Nanobody mutants against an archaeal VapC ribonuclease

The nanobody covers a largely helical surface of the archaeal ribonuclease VapC, where hydrophobic side chains lie between an acidic loop and the basic residues of a helix. All structures and changes in binding described here come from computation, not measurement.

Target sequence: MAELLDTSVVIELFKGNQKVLVQLSEDAEYALPSIVLFELLCGNLKPRQRLALEKMPVLDFDRTSAEIAGEIFRDLMSKGLRPPTKDLLIASTAIAHNATLYTCDADFERFKEYGLRVKVLER

Starting nanobody: QLQLVESGGGLVQAGGSMRLSCAASGSFSKYDFGWHRQAPGKQRELVAAILGDTTYYDDSVKGRFTISRDNTKNTVYLQMNSLKVEDTAVYYCANIMVLAWFAGYWGQGTQVTVSS

The two are predicted to dock like this:
Amino acid sequence: MAELLDTSVVIELFKGNQKVLVQLSEDAEYALPSIVLFELLCGNLKPRQRLALEKMPVLDFDRTSAEIAGEIFRDLMSKGLRPPTKDLLIASTAIAHNATLYTCDADFERFKEYGLRVKVLER
Amino acid sequence: QLQLVESGGGLVQAGGSMRLSCAASGSFSKYDFGWHRQAPGKQRELVAAILGDTTYYDDSVKGRFTISRDNTKNTVYLQMNSLKVEDTAVYYCANIMVLAWFAGYWGQGTQVTVSS
Repeated sequence: MAELLDTSVVIELFKGNQKVLVQLSEDAEYALPSIVLFELLCGNLKPRQRLALEKMPVLDFDRTSAEIAGEIFRDLMSKGLRPPTKDLLIASTAIAHNATLYTCDADFERFKEYGLRVKVLER
Repeated sequence: QLQLVESGGGLVQAGGSMRLSCAASGSFSKYDFGWHRQAPGKQRELVAAILGDTTYYDDSVKGRFTISRDNTKNTVYLQMNSLKVEDTAVYYCANIMVLAWFAGYWGQGTQVTVSS
């Protein structure tokens, strides 16, 4: 079972945040949603950070992810609750791959009703 | 759980060679590993890492140090050649979580002293 890291977690790890690090299991296998990889690559990465991203497994925003995202989007829009597109794509990737999302952003909890398993880490 | 024990340190003359060993007990095959060092009065710094099939070296040791691993002996090695006085430090073996370049588990360290 894969464990997915949100951008906020990766940023804290890049900063050397020990509080975030100790909340991650040493025995788990972590991966990045492809959308998270995109966000990180948009930044100014140090060489060691770039190498770390090259070594990380990635779970793609695939056809199943897109179908889930579309259904969630339509449901939320019908309620007047337009989600940030990026968060929707990340959450839908996690749901599609039956993965738990680790994030420092509690706003992801809004996707639990659509099947997201999420662990909100303290930074 | 992972326990790490370094060995192989000691006194060596500048220009010499030394090989450090890090014996692991526990879940060796699932981890990546690195060697760090801490010179007197300085912060601990990553020296070399082995990440699956990929190796990383700090610029100060590139071409002189070689990290390797033997999965049958659950051991990580650091071969140090052309040693310089500035290589004097306590050397630590650690597992690596790649994103953080941090260890969850550290050895106790082995002293390397390079004399002129």

Each mutant is made from, and compared with, the working design, meaning the best sequence so far.

The first mutation, G104N, replaces a CDR3 glycine that has no steady contact with the target. With it in place, the binder is predicted to outbind the starting sequence, and the mutant becomes the working design. N104 rests against target E26, which may help, although several other contacts shift as well.

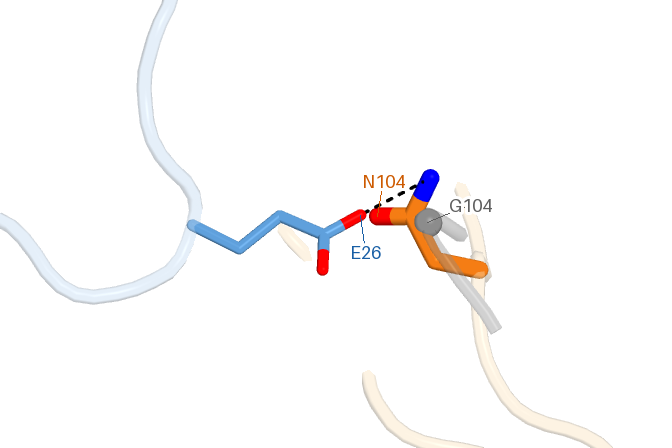
G104N beside target E26, with the old residue in gray, the new side chain in orange and the target's residues in blue. In every panel, a dashed line is a polar contact in that particular model; the text counts only contacts that most of the models share.

A100K puts lysine in place of a CDR3 alanine that sits against target L13. Its effect is to reduce predicted binding sharply. The mutant has no reliable pose, and a long, charged side chain probably fits poorly against this hydrophobic spot.

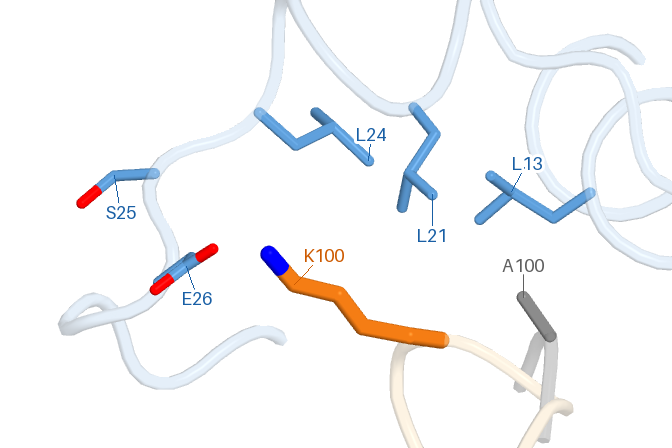
A100K with target L13, L21, L24, S25 and E26.

W101Y changes the CDR3 tryptophan that hydrogen-bonds to the backbone of target R48 and lies against target R48 and L51. The variant looks like a far worse binder in the model, which cannot place it confidently. Tyrosine is aromatic too, but presumably cannot reproduce the indole's combination of shape and hydrogen bond.

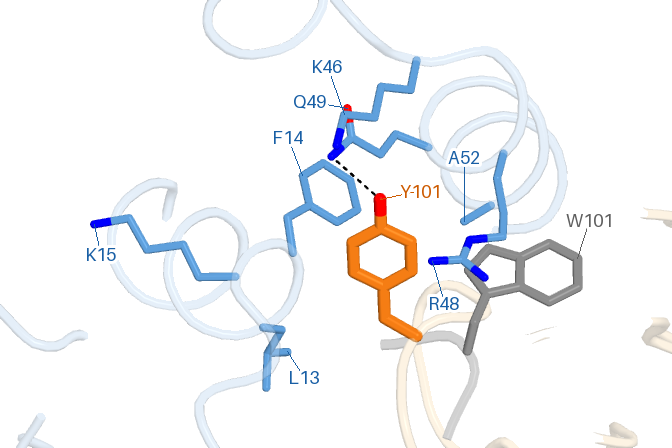
W101Y with nearby target residues including F14, R48 and A52.

W101D trades the same tryptophan, with its hold on target R48 and L51, for aspartate. Computed affinity falls steeply, and the binding mode is uncertain. A small carboxylate would cover little of the helix and could not donate a hydrogen bond.

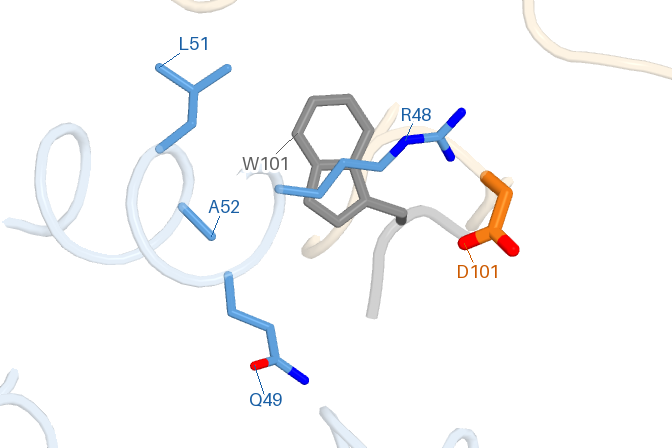
W101D laid onto the earlier design's pose, with target R48, Q49, L51 and A52.

D32L alters a CDR1 aspartate that makes no lasting target contact. It would seem to leave predicted affinity much lower. No dependable complex emerges and the contacts offer no explanation, though the aspartate may support the nanobody's own loop structure.

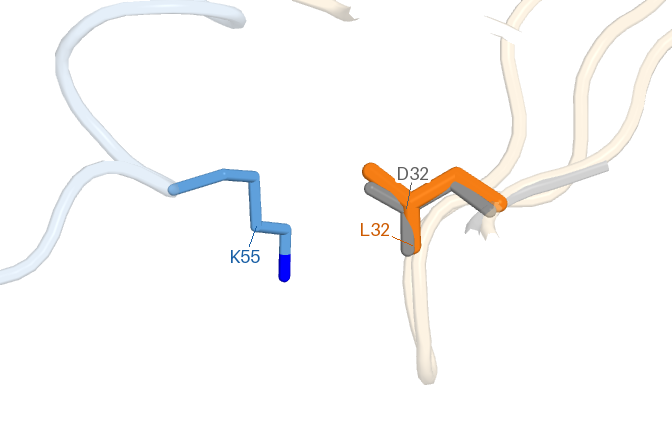
D32L near target K55.

D32E lengthens that same noncontacting aspartate while keeping its charge. With this mutation, the binder is expected to underperform the working design. E32 also lacks a steady contact, while binder D53 gains a salt bridge to target K55 and binder F102 leaves target Q18. The loss is milder than with leucine, suggesting that both charge and length matter here.

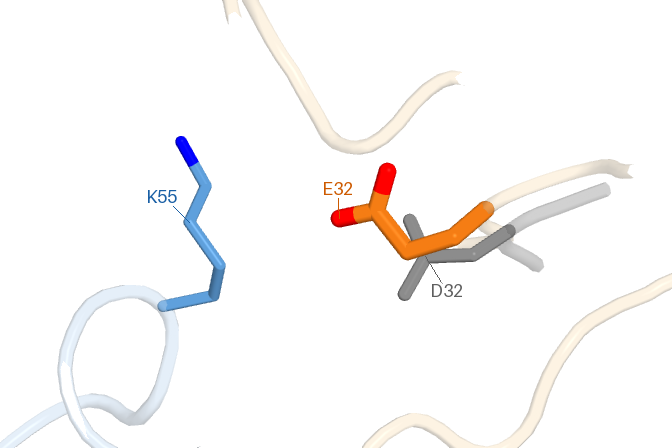
D32E near target K55.

V98P replaces the CDR3 valine that leans on target A52. What it does, basically, is cut modelled binding severely. The pose is unresolved, but proline may lose valine's fit and distort the loop by restricting its backbone.

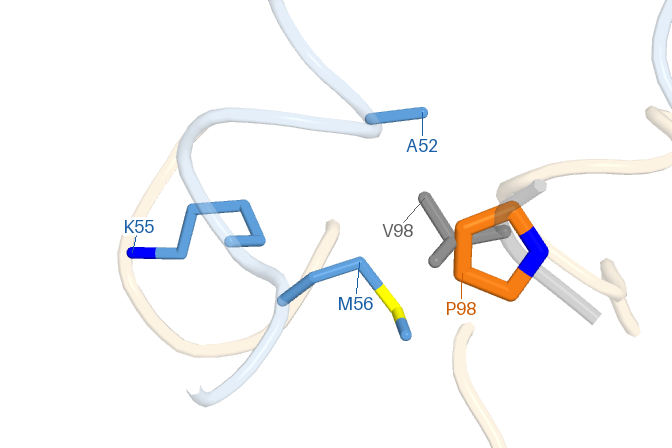
V98P with target A52, K55 and M56.

G52T adds a side chain to a CDR2 glycine that only grazes target K55. The variant is predicted to be a much worse binder than the working design, and no trustworthy pose is found. The loop may need glycine's small size or backbone freedom.

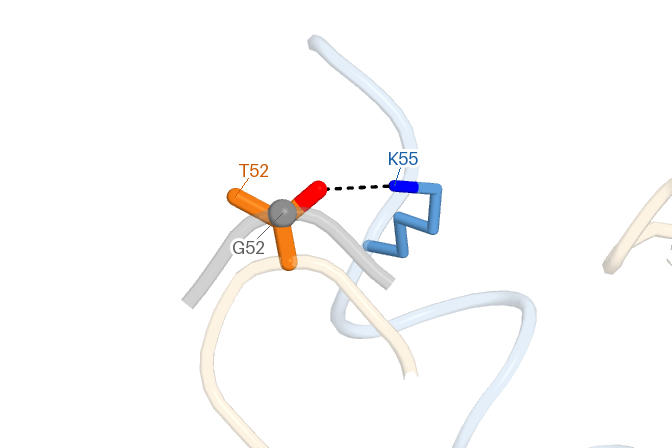
G52T near target K55.

K30Y swaps out the CDR1 lysine that forms a salt bridge with target D27. With tyrosine introduced, predicted affinity drops a long way. The mutant cannot be placed with confidence, so either the missing charge or the bulky ring could be responsible.

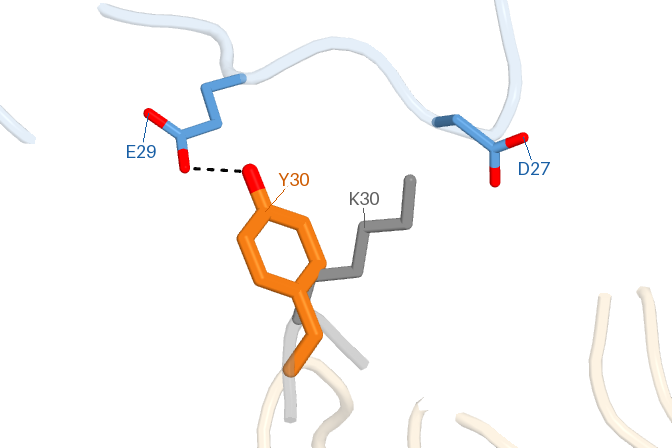
K30Y with target D27 and E29.

V98M exchanges the valine against target A52 for a longer hydrophobic residue. It appears to leave computed affinity far lower, with no settled binding mode. Hydrophobicity alone seems insufficient at a site that probably suits valine's compact, branched shape.

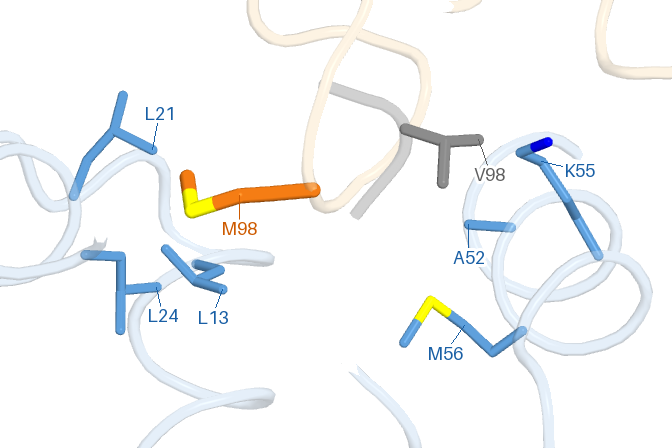
V98M laid onto the earlier design's pose, with target residues including A52, K55 and M56.

F28I changes a CDR1 phenylalanine with no stable contact on the target. With it in place, the binder is predicted to outbind the working design, and the mutation is carried forward alongside G104N. I28 makes no steady contact either, and the salt bridge from binder K30 to target D27 disappears. The contacts do not explain the gain, which might come from how CDR1 folds.

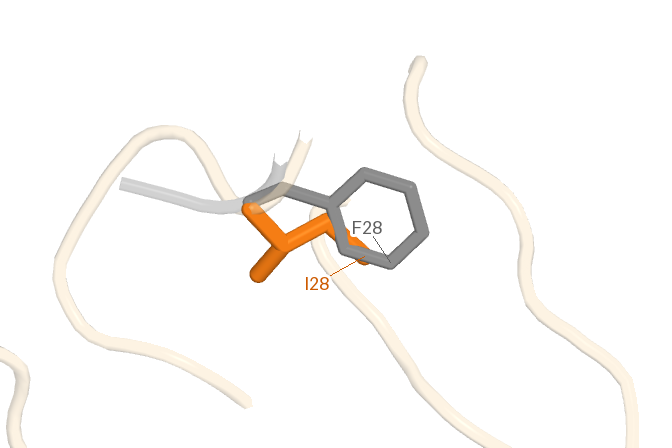
F28I, with no target residue close enough to be drawn.

W101Q replaces the tryptophan, which now touches target R48, L51 and A52 and retains its bond to the R48 backbone. The result is a large reduction in predicted binding, with no convincing pose. Glutamine can donate a hydrogen bond, but that apparently cannot make up for the missing rings.

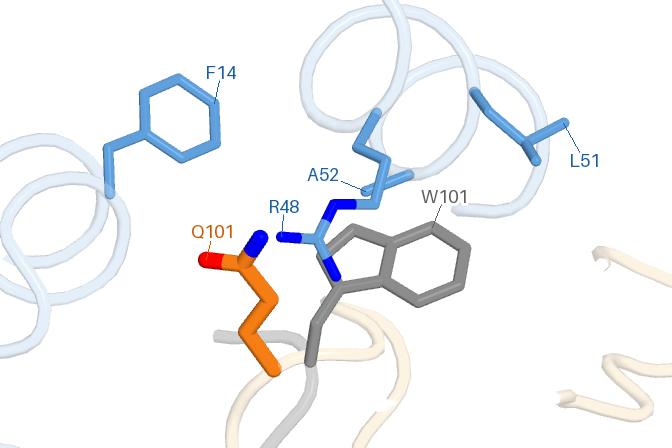
W101Q laid onto the earlier design's pose, with target F14, R48, L51 and A52.

W101I puts an aliphatic side chain in the tryptophan's place beside target R48, L51 and A52. In the model, this variant looks like a far poorer binder, and its placement is uncertain. Isoleucine is hydrophobic, but probably suffers from having neither the indole's flat face nor its donor group.

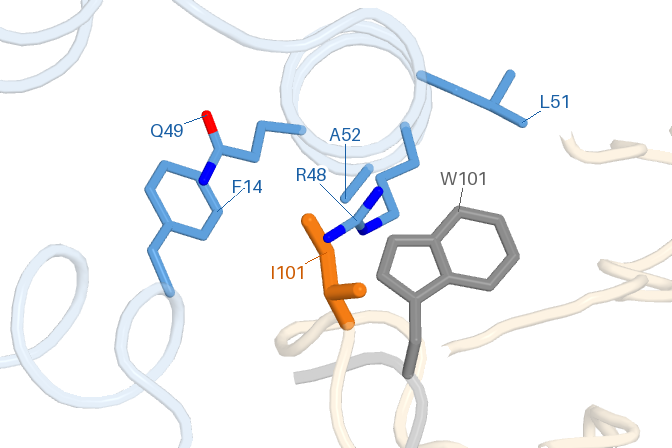
W101I with target F14, R48, Q49, L51 and A52.

M97Y changes a CDR3 methionine nestled against target L21, L24 and Y30. With tyrosine introduced, computed affinity falls heavily. There is no reliable pose to inspect, but the hydroxyl-tipped ring may be too long or too polar for this hydrophobic patch.

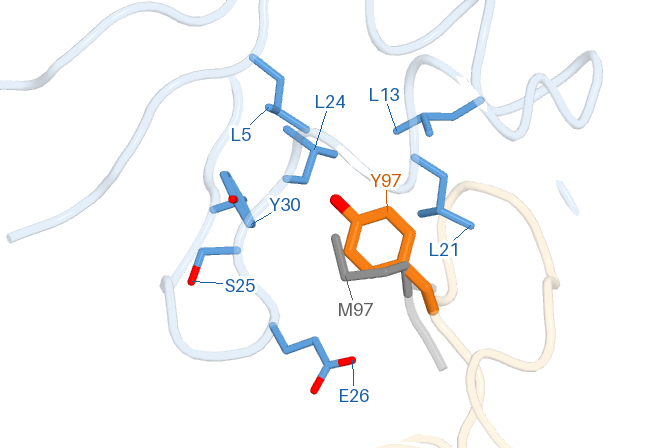
M97Y with target residues including L21, L24 and Y30.

F102S puts serine in place of the CDR3 phenylalanine that lies on target Q18 and L21. It would seem to leave predicted affinity much higher, and it joins G104N and F28I in the working design. S102 only brushes target L21, but binder N104 gains a hydrogen bond to the backbone of target L24, and binder N95 meets target E26. Removing the ring plausibly lets the rest of CDR3 settle closer.

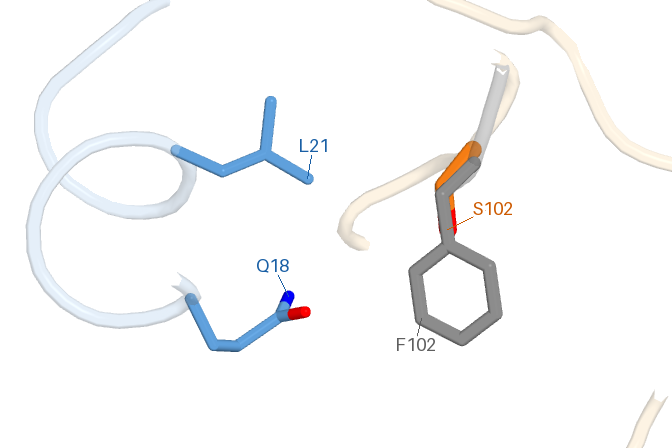
F102S with target Q18 and L21.

V98E brings a negative charge to the valine position facing target A52. With it in place, the binder is predicted to underperform the working design by a wide margin. E98 lies against target K55 instead, and the backbone of binder L2 hydrogen-bonds to target E26. Binder L46, Y56 and N95 lose their contacts with target R48, L51 and E26, respectively. Giving up valine's compact fit probably shifts the wider interface.

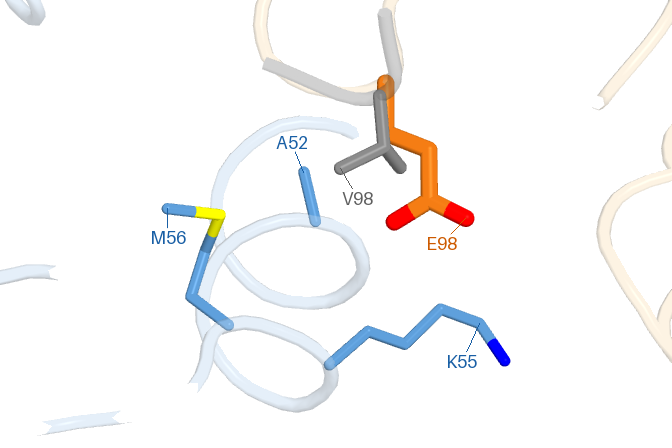
V98E with target A52, K55 and M56.

M97F substitutes phenylalanine for the methionine, which at this point touches target L21 and L24. The modelled variant looks like neither a better nor a worse binder, so methionine stays. F97 keeps both contacts and also reaches target S25, E26 and Y30, but binder N95 leaves target E26 and binder N104 loses its bond to target L24. These changes may cancel. The contrast with tyrosine could reflect the hydroxyl, although that mutant still has F102.

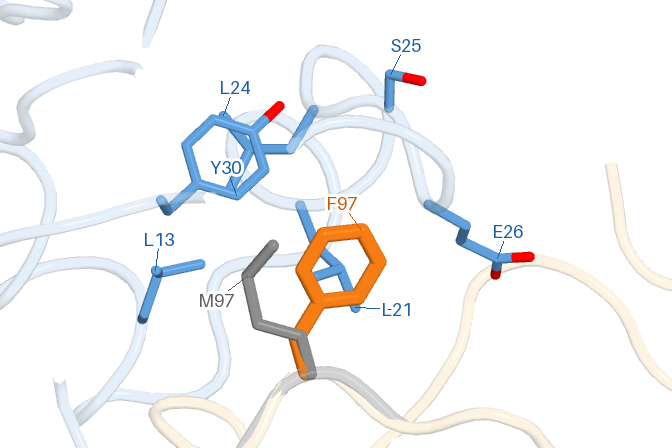
M97F with target L13, L21, L24, S25, E26 and Y30.

The best design overall carries F28I, F102S and G104N, and is predicted to bind far better than the start, in a confidently modelled pose.

Final nanobody: QLQLVESGGGLVQAGGSMRLSCAASGSISKYDFGWHRQAPGKQRELVAAILGDTTYYDDSVKGRFTISRDNTKNTVYLQMNSLKVEDTAVYYCANIMVLAWSANYWGQGTQVTVSS

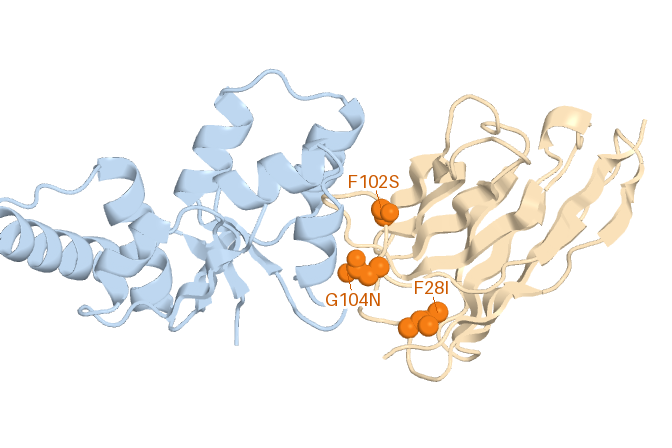
The final complex, with the target in pale blue, the binder in pale orange and the side chains that differ from the start as orange spheres.

The predictions favor a binder whose CDR3 covers the hydrophobic surface with closely fitting side chains. Binder L99 lies on target V10, L13, A52 and M56, flanked by a compact V98 on target A52 and a small A100 on target L13 and L21. Methionine or phenylalanine at binder position 97 covers target L21 and L24. Binder W101 supplies both a broad face and a hydrogen bond to the backbone of target R48, and none of the tested substitutes comes close.

Around that core, the predictions favor a small serine at binder position 102 and an asparagine at 104 that bonds to the backbone of target L21 and L24. Binder Y31, N95 and Y105 meet the target's acidic loop at E26 and D27, while binder L46, L51, T54 and Y56 cover the target's R48, L51 and K55. Binder I28, D32 and G52 are preferred despite little direct contact. The changes to avoid in the binder are charge at 98 or 100, proline or extra length at 98, tyrosine at 30 or 97, and loss of the tryptophan at 101.